A single tyrosine lay among the small, aliphatic and charged side chains of a helical site on the target, a sigma-70 family RNA polymerase sigma factor from Actinomycetes (possibly one domain of it). The binder was a nanobody. All structures and binding effects described here were computed, and none was measured.

Target sequence: MTDALADDSDDPGEDARVCTPSDVAAQYRQHHEWLRKVANRFFDGKRPDLADEAIGLLFAHLLELVEEQKLTDLGEGWRGYLRRAVLNRCVDLVRTEKKTRERFPPGDPEAPRIIDHDPLGDYAAAEDLARRRQGKLNTAVENLSERQVKIVRHVLNGETNKQIGEELGITGQAVGDQLKTIIKKCHEEVTKDE

Starting nanobody: QVQLQESGGGLEQPGGSLRLSCATSGVILRINQRGWYRQAPGKQRELVATFFGDDIAVYADFVEGRFTISRDNAKNTVYLQMNGLRPEDTAVYYCHAFILPSGSSRASFYWGQGTQVTVSS

In silico complex, binder last:
């Protein structure tokens, strides 16, 4: 079923309009504060400098794609795309800092310890929950409590476990434990008929 | 080496005006963003205004039309004209730019050292 409000279906080789620099600026205006939350959550709030750099790299790349006429309007897909893209930039920055440290560490010391916690695990868990397929995901979501649904929404919006705990009146550790429970429920639901 | 230097901060009364300037020095291939962030005590740094792409200005909602960003490309300088100042505008104002320096393979954010703006009650 096509969305009659969304599209001009007569476009033979193109599904969407090619973006202009103004379109990229609108996405930046609309999403940059949210993307800062997403990127800072990746770094557990410890590297706001890298979070800002990840966003800068993302939008510089988008402007390059516009110059090459390779960026099309993603419509409702912008938010999901931007989230994934900024997190990929965060991963790139961690890998770049690790490579620099391994190449020339002066004694042990001052290399940033960005990877001394598992930010990719926390991100992947929330993404896996949010991206589950129709039937199995719907069943898993129906089994989540109202608090668990709120937790998932806050994680997808880039809030840290500490911030979520403050909003819900529980500790950040309790939020993390709930995320593990949520992931376990979803994995059990997905695998029980297979 | 690329450097950003702010000037023009100071003490002002509510309703007053200030004009901030930020000069960029160094050998630069491309500037993808340039503008202003601010940080009040105990708060995170937040966007005030920035040029994005081909001269498109983006303003934070709290600006409410009171501030105007402008630039002089010949001088590599960006300005923030601040009118209708309020006590809640009190913060350190940072110039920022996302810059690809000459000889570099990757653009990065550069930040100035900040200029204090204080709006007395």

Residues were numbered sequentially along each chain. In the starting model, that tyrosine, target Tyr28, was hydrogen-bonded to binder Tyr37 and packed against binder Phe52. Nearby, binder Arg30 and Asp61 formed salt bridges with target Glu67 and Arg29, respectively. Each design was built on, and compared with, the best so far, termed the incumbent.

In the R30H variant, the predicted interaction with the target was weakened. Arg30 in the binder's CDR1 had paired with target Glu67, whereas the histidine design could not be placed with confidence. Histidine is shorter and mostly neutral, so it probably could not sustain the salt bridge.

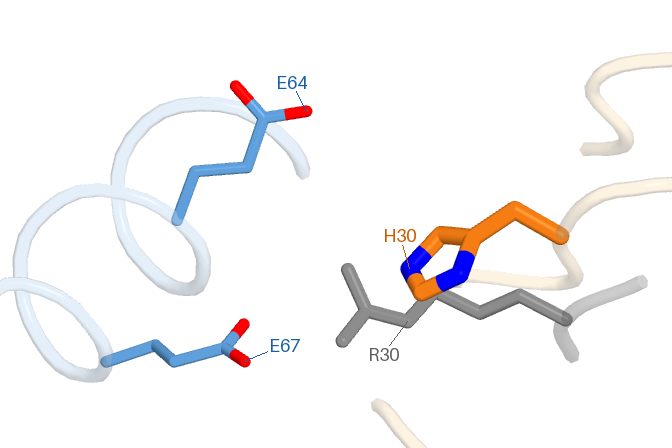
R30H near target Glu64 and Glu67, with the old side chain in gray, the new one in orange and target residues in blue. Here and below, any dashes link polar atoms that lie close in one sampled model; the text counts only contacts that most of the models share.

F52Y/A107V made the nanobody bind worse in the prediction. Its CDR2 Phe52 had rested on target Val24, Ala25, Tyr28, Phe59 and Leu63, while its CDR3 Ala107 only grazed target Glu53 and Leu57. No reliable pose emerged. A hydroxyl may have suited the nonpolar patch poorly, but the effects of the two replacements could not be separated.

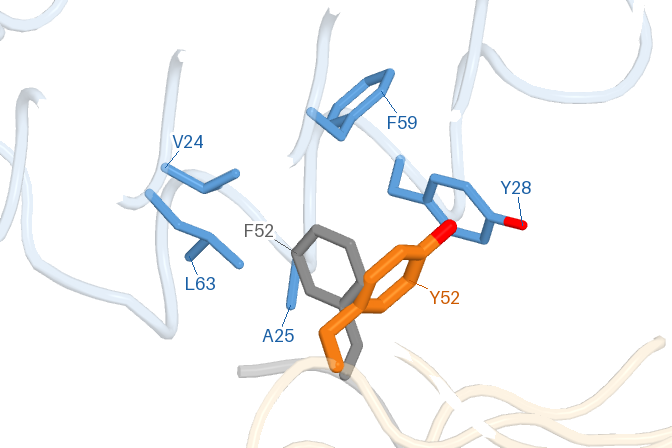
F52Y, laid onto the earlier pose, with target Val24, Ala25, Tyr28, Phe59 and Leu63.

R106Y left the modelled hold on the target looser. Binder Arg106 in CDR3 had only brushed target Glu53, Leu93 and Thr96, and the variant's placement was uncertain. Such faint contacts did not explain the loss, although positive charge near an acidic residue may have mattered.

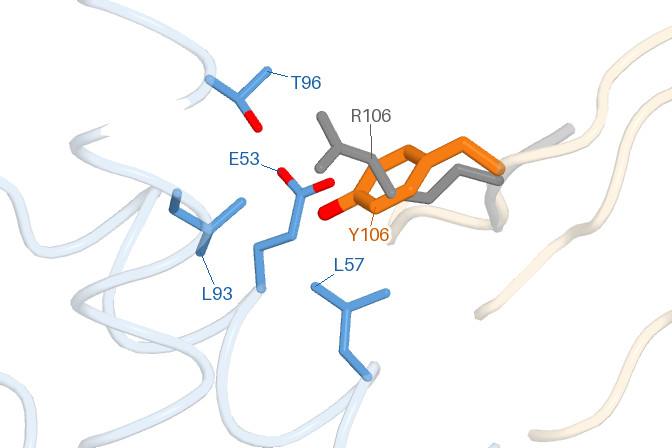
R106Y, laid onto the earlier pose, with target Glu53, Leu57, Leu93 and Thr96.

In the R30Y variant, the computed interaction was weakened. The binder's salt bridge to target Glu67 was again removed, and no dependable pose resulted. Like histidine, tyrosine offered a polar ring without a firm positive charge, suggesting that this position needed arginine's charge and reach.

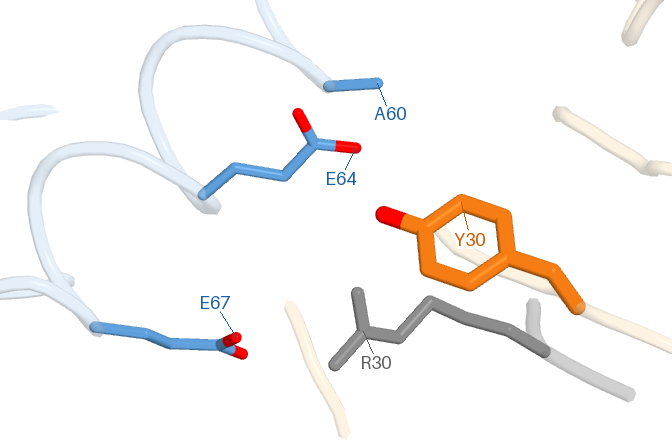
R30Y with target Ala60, Glu64 and Glu67.

F52S was predicted to make the nanobody bind worse. Its phenylalanine had covered the patch around target Tyr28 and Leu63; with serine, the complex could not be modelled confidently. A small polar side chain presumably left that hydrophobic surface unfilled.

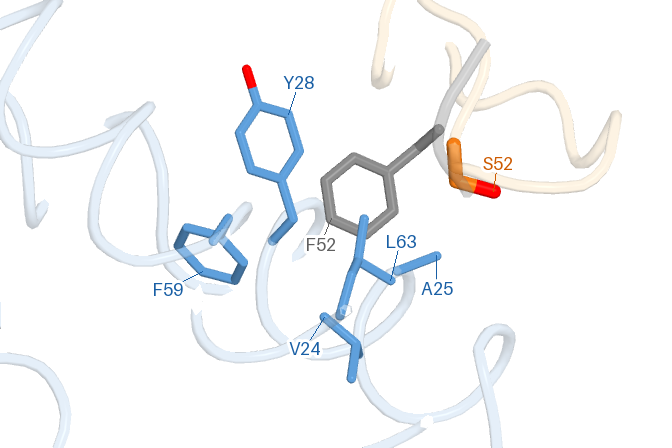
F52S, laid onto the earlier pose, with target Val24, Ala25, Tyr28, Phe59 and Leu63.

Y59V/R106Y loosened the expected hold relative to the incumbent. Binder Tyr59 in CDR2 had made a backbone hydrogen bond to target Arg29, and binder Arg106 had been peripheral. The variant's pose was unresolved. Because R106Y had been unfavorable alone, the valine's contribution remained unknown.

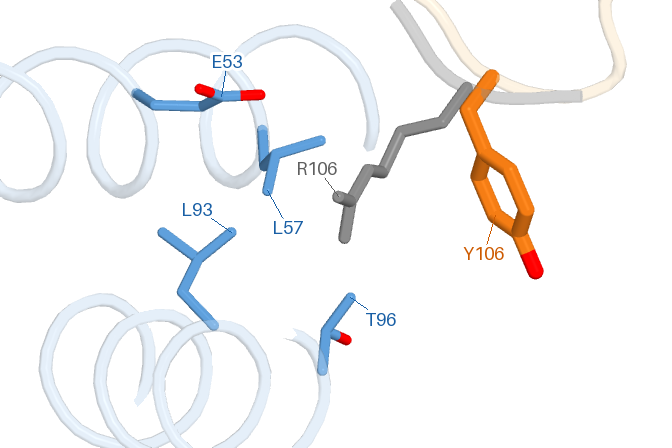
R106Y from the Y59V/R106Y design, laid onto the earlier pose, with target Glu53, Leu57, Leu93 and Thr96.

In the Q33N variant, the modelled interaction was weakened. Gln33 in the binder's CDR1 had lain just within reach of target Tyr28 and Phe59, and asparagine yielded no trustworthy pose. The shorter amide may have fallen short of them, though the original contacts were too light to establish this.

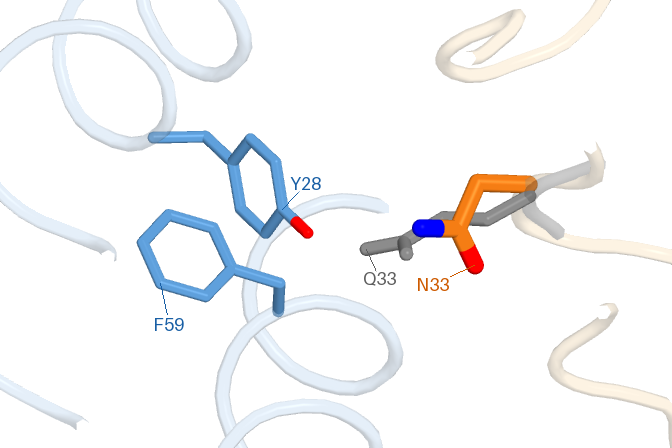
Q33N, laid onto the earlier pose, with target Tyr28 and Phe59.

N32Y made the nanobody bind far better in the prediction. Its CDR1 Asn32 had scarcely met target Ala60 and Leu63, whereas tyrosine packed against target Ala60 and Glu64 and hydrogen-bonded to the latter. The larger ring apparently filled unused space while supplying a partner for the acid. Binder Val58 gained packing on target Tyr28, and binder Phe109 exchanged packing on target Gly56 for a backbone hydrogen bond to target Glu53. The bond from binder Tyr59 to target Arg29 was lost. This design became the incumbent.

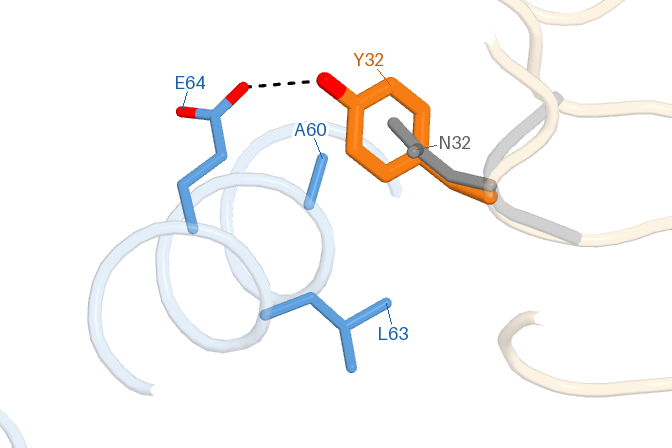
N32Y with target Ala60, Leu63 and Glu64.

F52N left the computed hold far looser than the incumbent's. The nanobody adopted a different pose, in which its Asn52 merely skimmed target Glu64, having left the patch that phenylalanine covered. As with serine, a polar group seemed a poor substitute for hydrophobic packing.

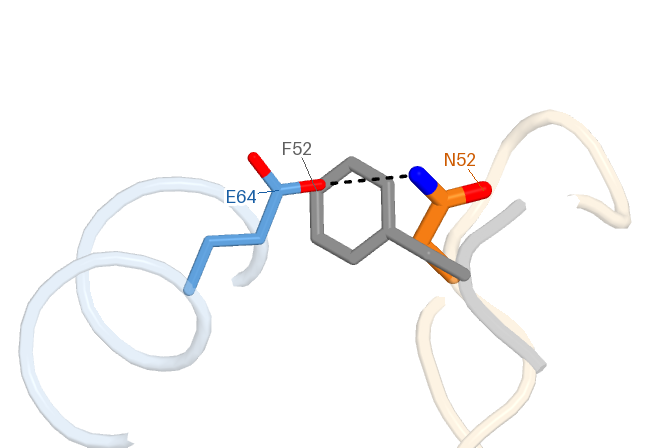
F52N with target Glu64, the old binder laid onto the new pose.

In the F98T/A107P variant, the predicted interaction was strengthened. In the binder's CDR3, Phe98 had packed on target Gly56, Leu57 and Ala60, which threonine only grazed, while Pro107 packed on target Ala60 where alanine had made only faint contacts nearby. Proline may have stiffened the loop and used the room vacated by the ring, but neither replacement was tested alone. Binder Thr50 and Phe109 gained packing on target Tyr28 and Gly56, respectively, and binder Ala57 formed a backbone hydrogen bond to target Arg29. CDR3 gave up its hydrogen bonds to target Glu53 and the packing of its Arg106 on target Leu57. Both replacements were carried forward.

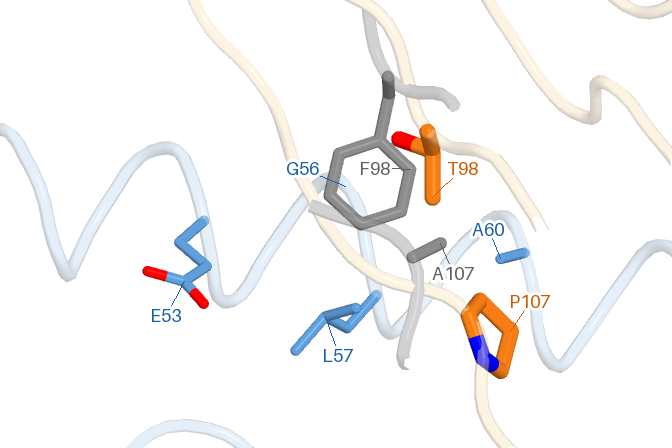
F98T/A107P with target Glu53, Gly56, Leu57 and Ala60.

F52I was predicted to make the nanobody bind better. Isoleucine kept the packing on target Ala25, Tyr28 and Leu63, though not on target Phe59, and binder Arg30 gained a hydrogen bond to the backbone of target Leu63. The position thus appeared to need hydrophobic bulk rather than an aromatic ring, and the more compact side chain may have let CDR1 settle closer. F52I joined the incumbent.

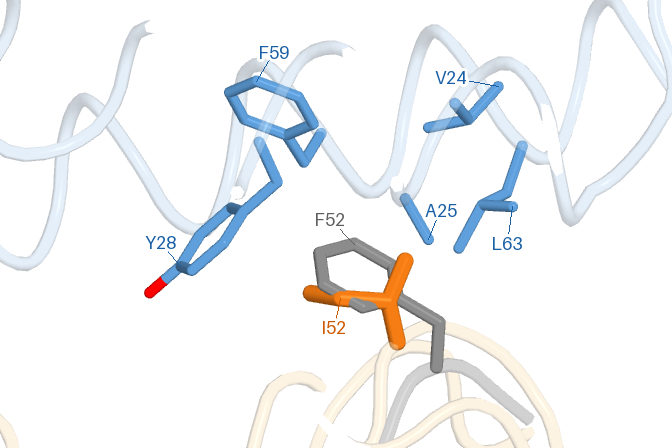
F52I with target Val24, Ala25, Tyr28, Phe59 and Leu63.

S108D/F109A left the modelled hold far looser. Binder Ser108 had lightly touched target Leu57, but aspartate put a negative charge near target Glu53. Binder Phe109 had lain across target Asp52, Glu53 and Gly56, whereas alanine hardly reached the two acids. Binder Tyr37 gained a hydrogen bond to target Tyr28, while binder Gln33 lost its bond to that residue and binder Arg30 lost its bond to target Leu63. Repulsion and lost packing could both have contributed.

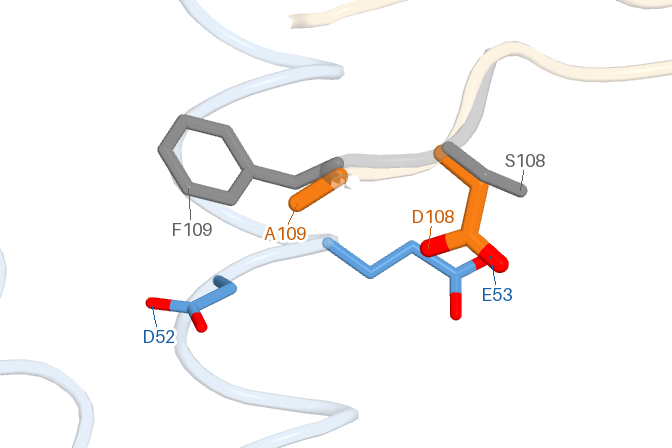
S108D/F109A with target Asp52 and Glu53, the old binder laid onto the new pose.

In the R34M/F109A variant, the computed interaction was greatly weakened. Arg34 in the binder's CDR1 had no persistent target contact, while its Phe109 had covered target Asp52, Glu53 and Gly56. No credible pose was found. The ring's removal was common to this design and the previous one, making it a plausible cause, although it was never isolated.

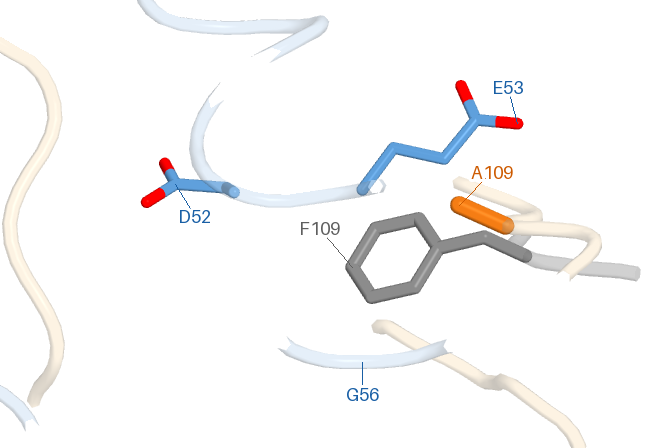
F109A from the R34M/F109A design, laid onto the earlier pose, with target Asp52, Glu53 and Gly56.

I56T made the nanobody bind about the same in the prediction. Its CDR2 Ile56 had packed on target Pro21, Ser22 and Ala25, and threonine retained only the Ala25 contact. The packing given up therefore seemed to contribute little. The incumbent was kept.

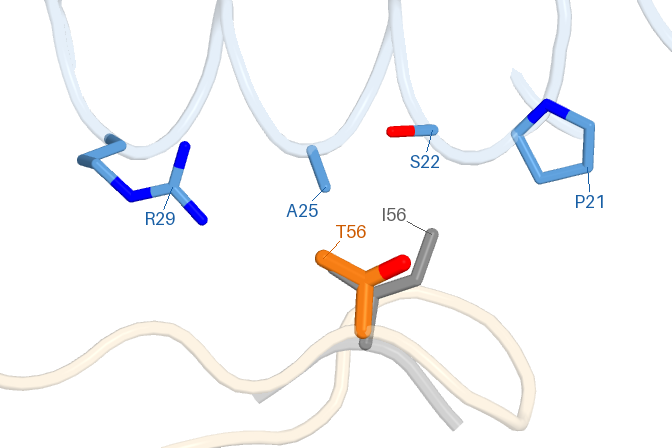
I56T with target Pro21, Ser22, Ala25 and Arg29.

Y32L left the expected hold looser. Binder Leu32 still packed on target Ala60 and Leu63 but lost tyrosine's packing and hydrogen bond with target Glu64. Binder Pro107 gained contact with that glutamate, while binder Arg30 lost its bond to the backbone of target Leu63. Given the earlier result with asparagine, the position appeared to benefit from size and a polar tip together.

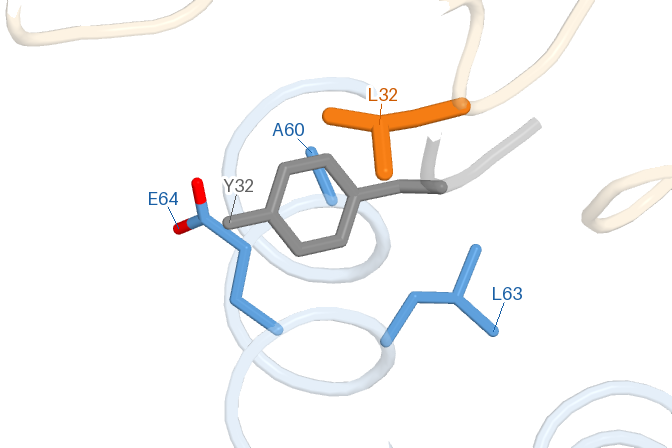
Y32L with target Ala60, Leu63 and Glu64.

The best design overall carried N32Y/F52I/F98T/A107P. It had a confidently modelled interface and was predicted to bind far better than the starting nanobody.

Final nanobody: QVQLQESGGGLEQPGGSLRLSCATSGVILRIYQRGWYRQAPGKQRELVATFIGDDIAVYADFVEGRFTISRDNAKNTVYLQMNGLRPEDTAVYYCHATILPSGSSRPSFYWGQGTQVTVSS

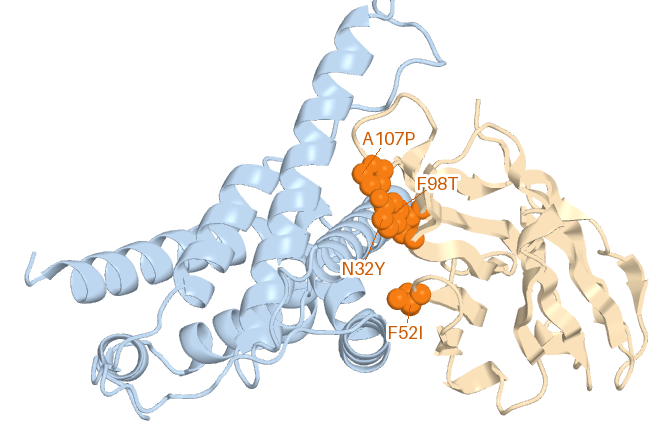
The final complex, with the target in pale blue, the binder in pale orange and side chains that differ from the start as orange spheres.

For this target, the predictions favored a hydrophobic side chain at binder position 52, with isoleucine the best tested, against target Ala25, Tyr28 and Leu63. In CDR1, they favored Arg30 for its salt bridge to target Glu67, Tyr32 for packing and hydrogen bonding at target Glu64, and Gln33, which ultimately hydrogen-bonded to target Tyr28. In CDR3, they favored Thr98 and Pro107 as a pair beside target Ala60, retention of Arg106, and probably the Phe109 ring over target Asp52, Glu53 and Gly56. Binder position 56 tolerated either isoleucine or threonine. The predictions disfavored small polar residues at binder position 52, uncharged rings at 30 and 106, asparagine or leucine at 32, shortening at 33 and, on evidence from paired replacements only, alanine at 109 or an acid facing target Glu53.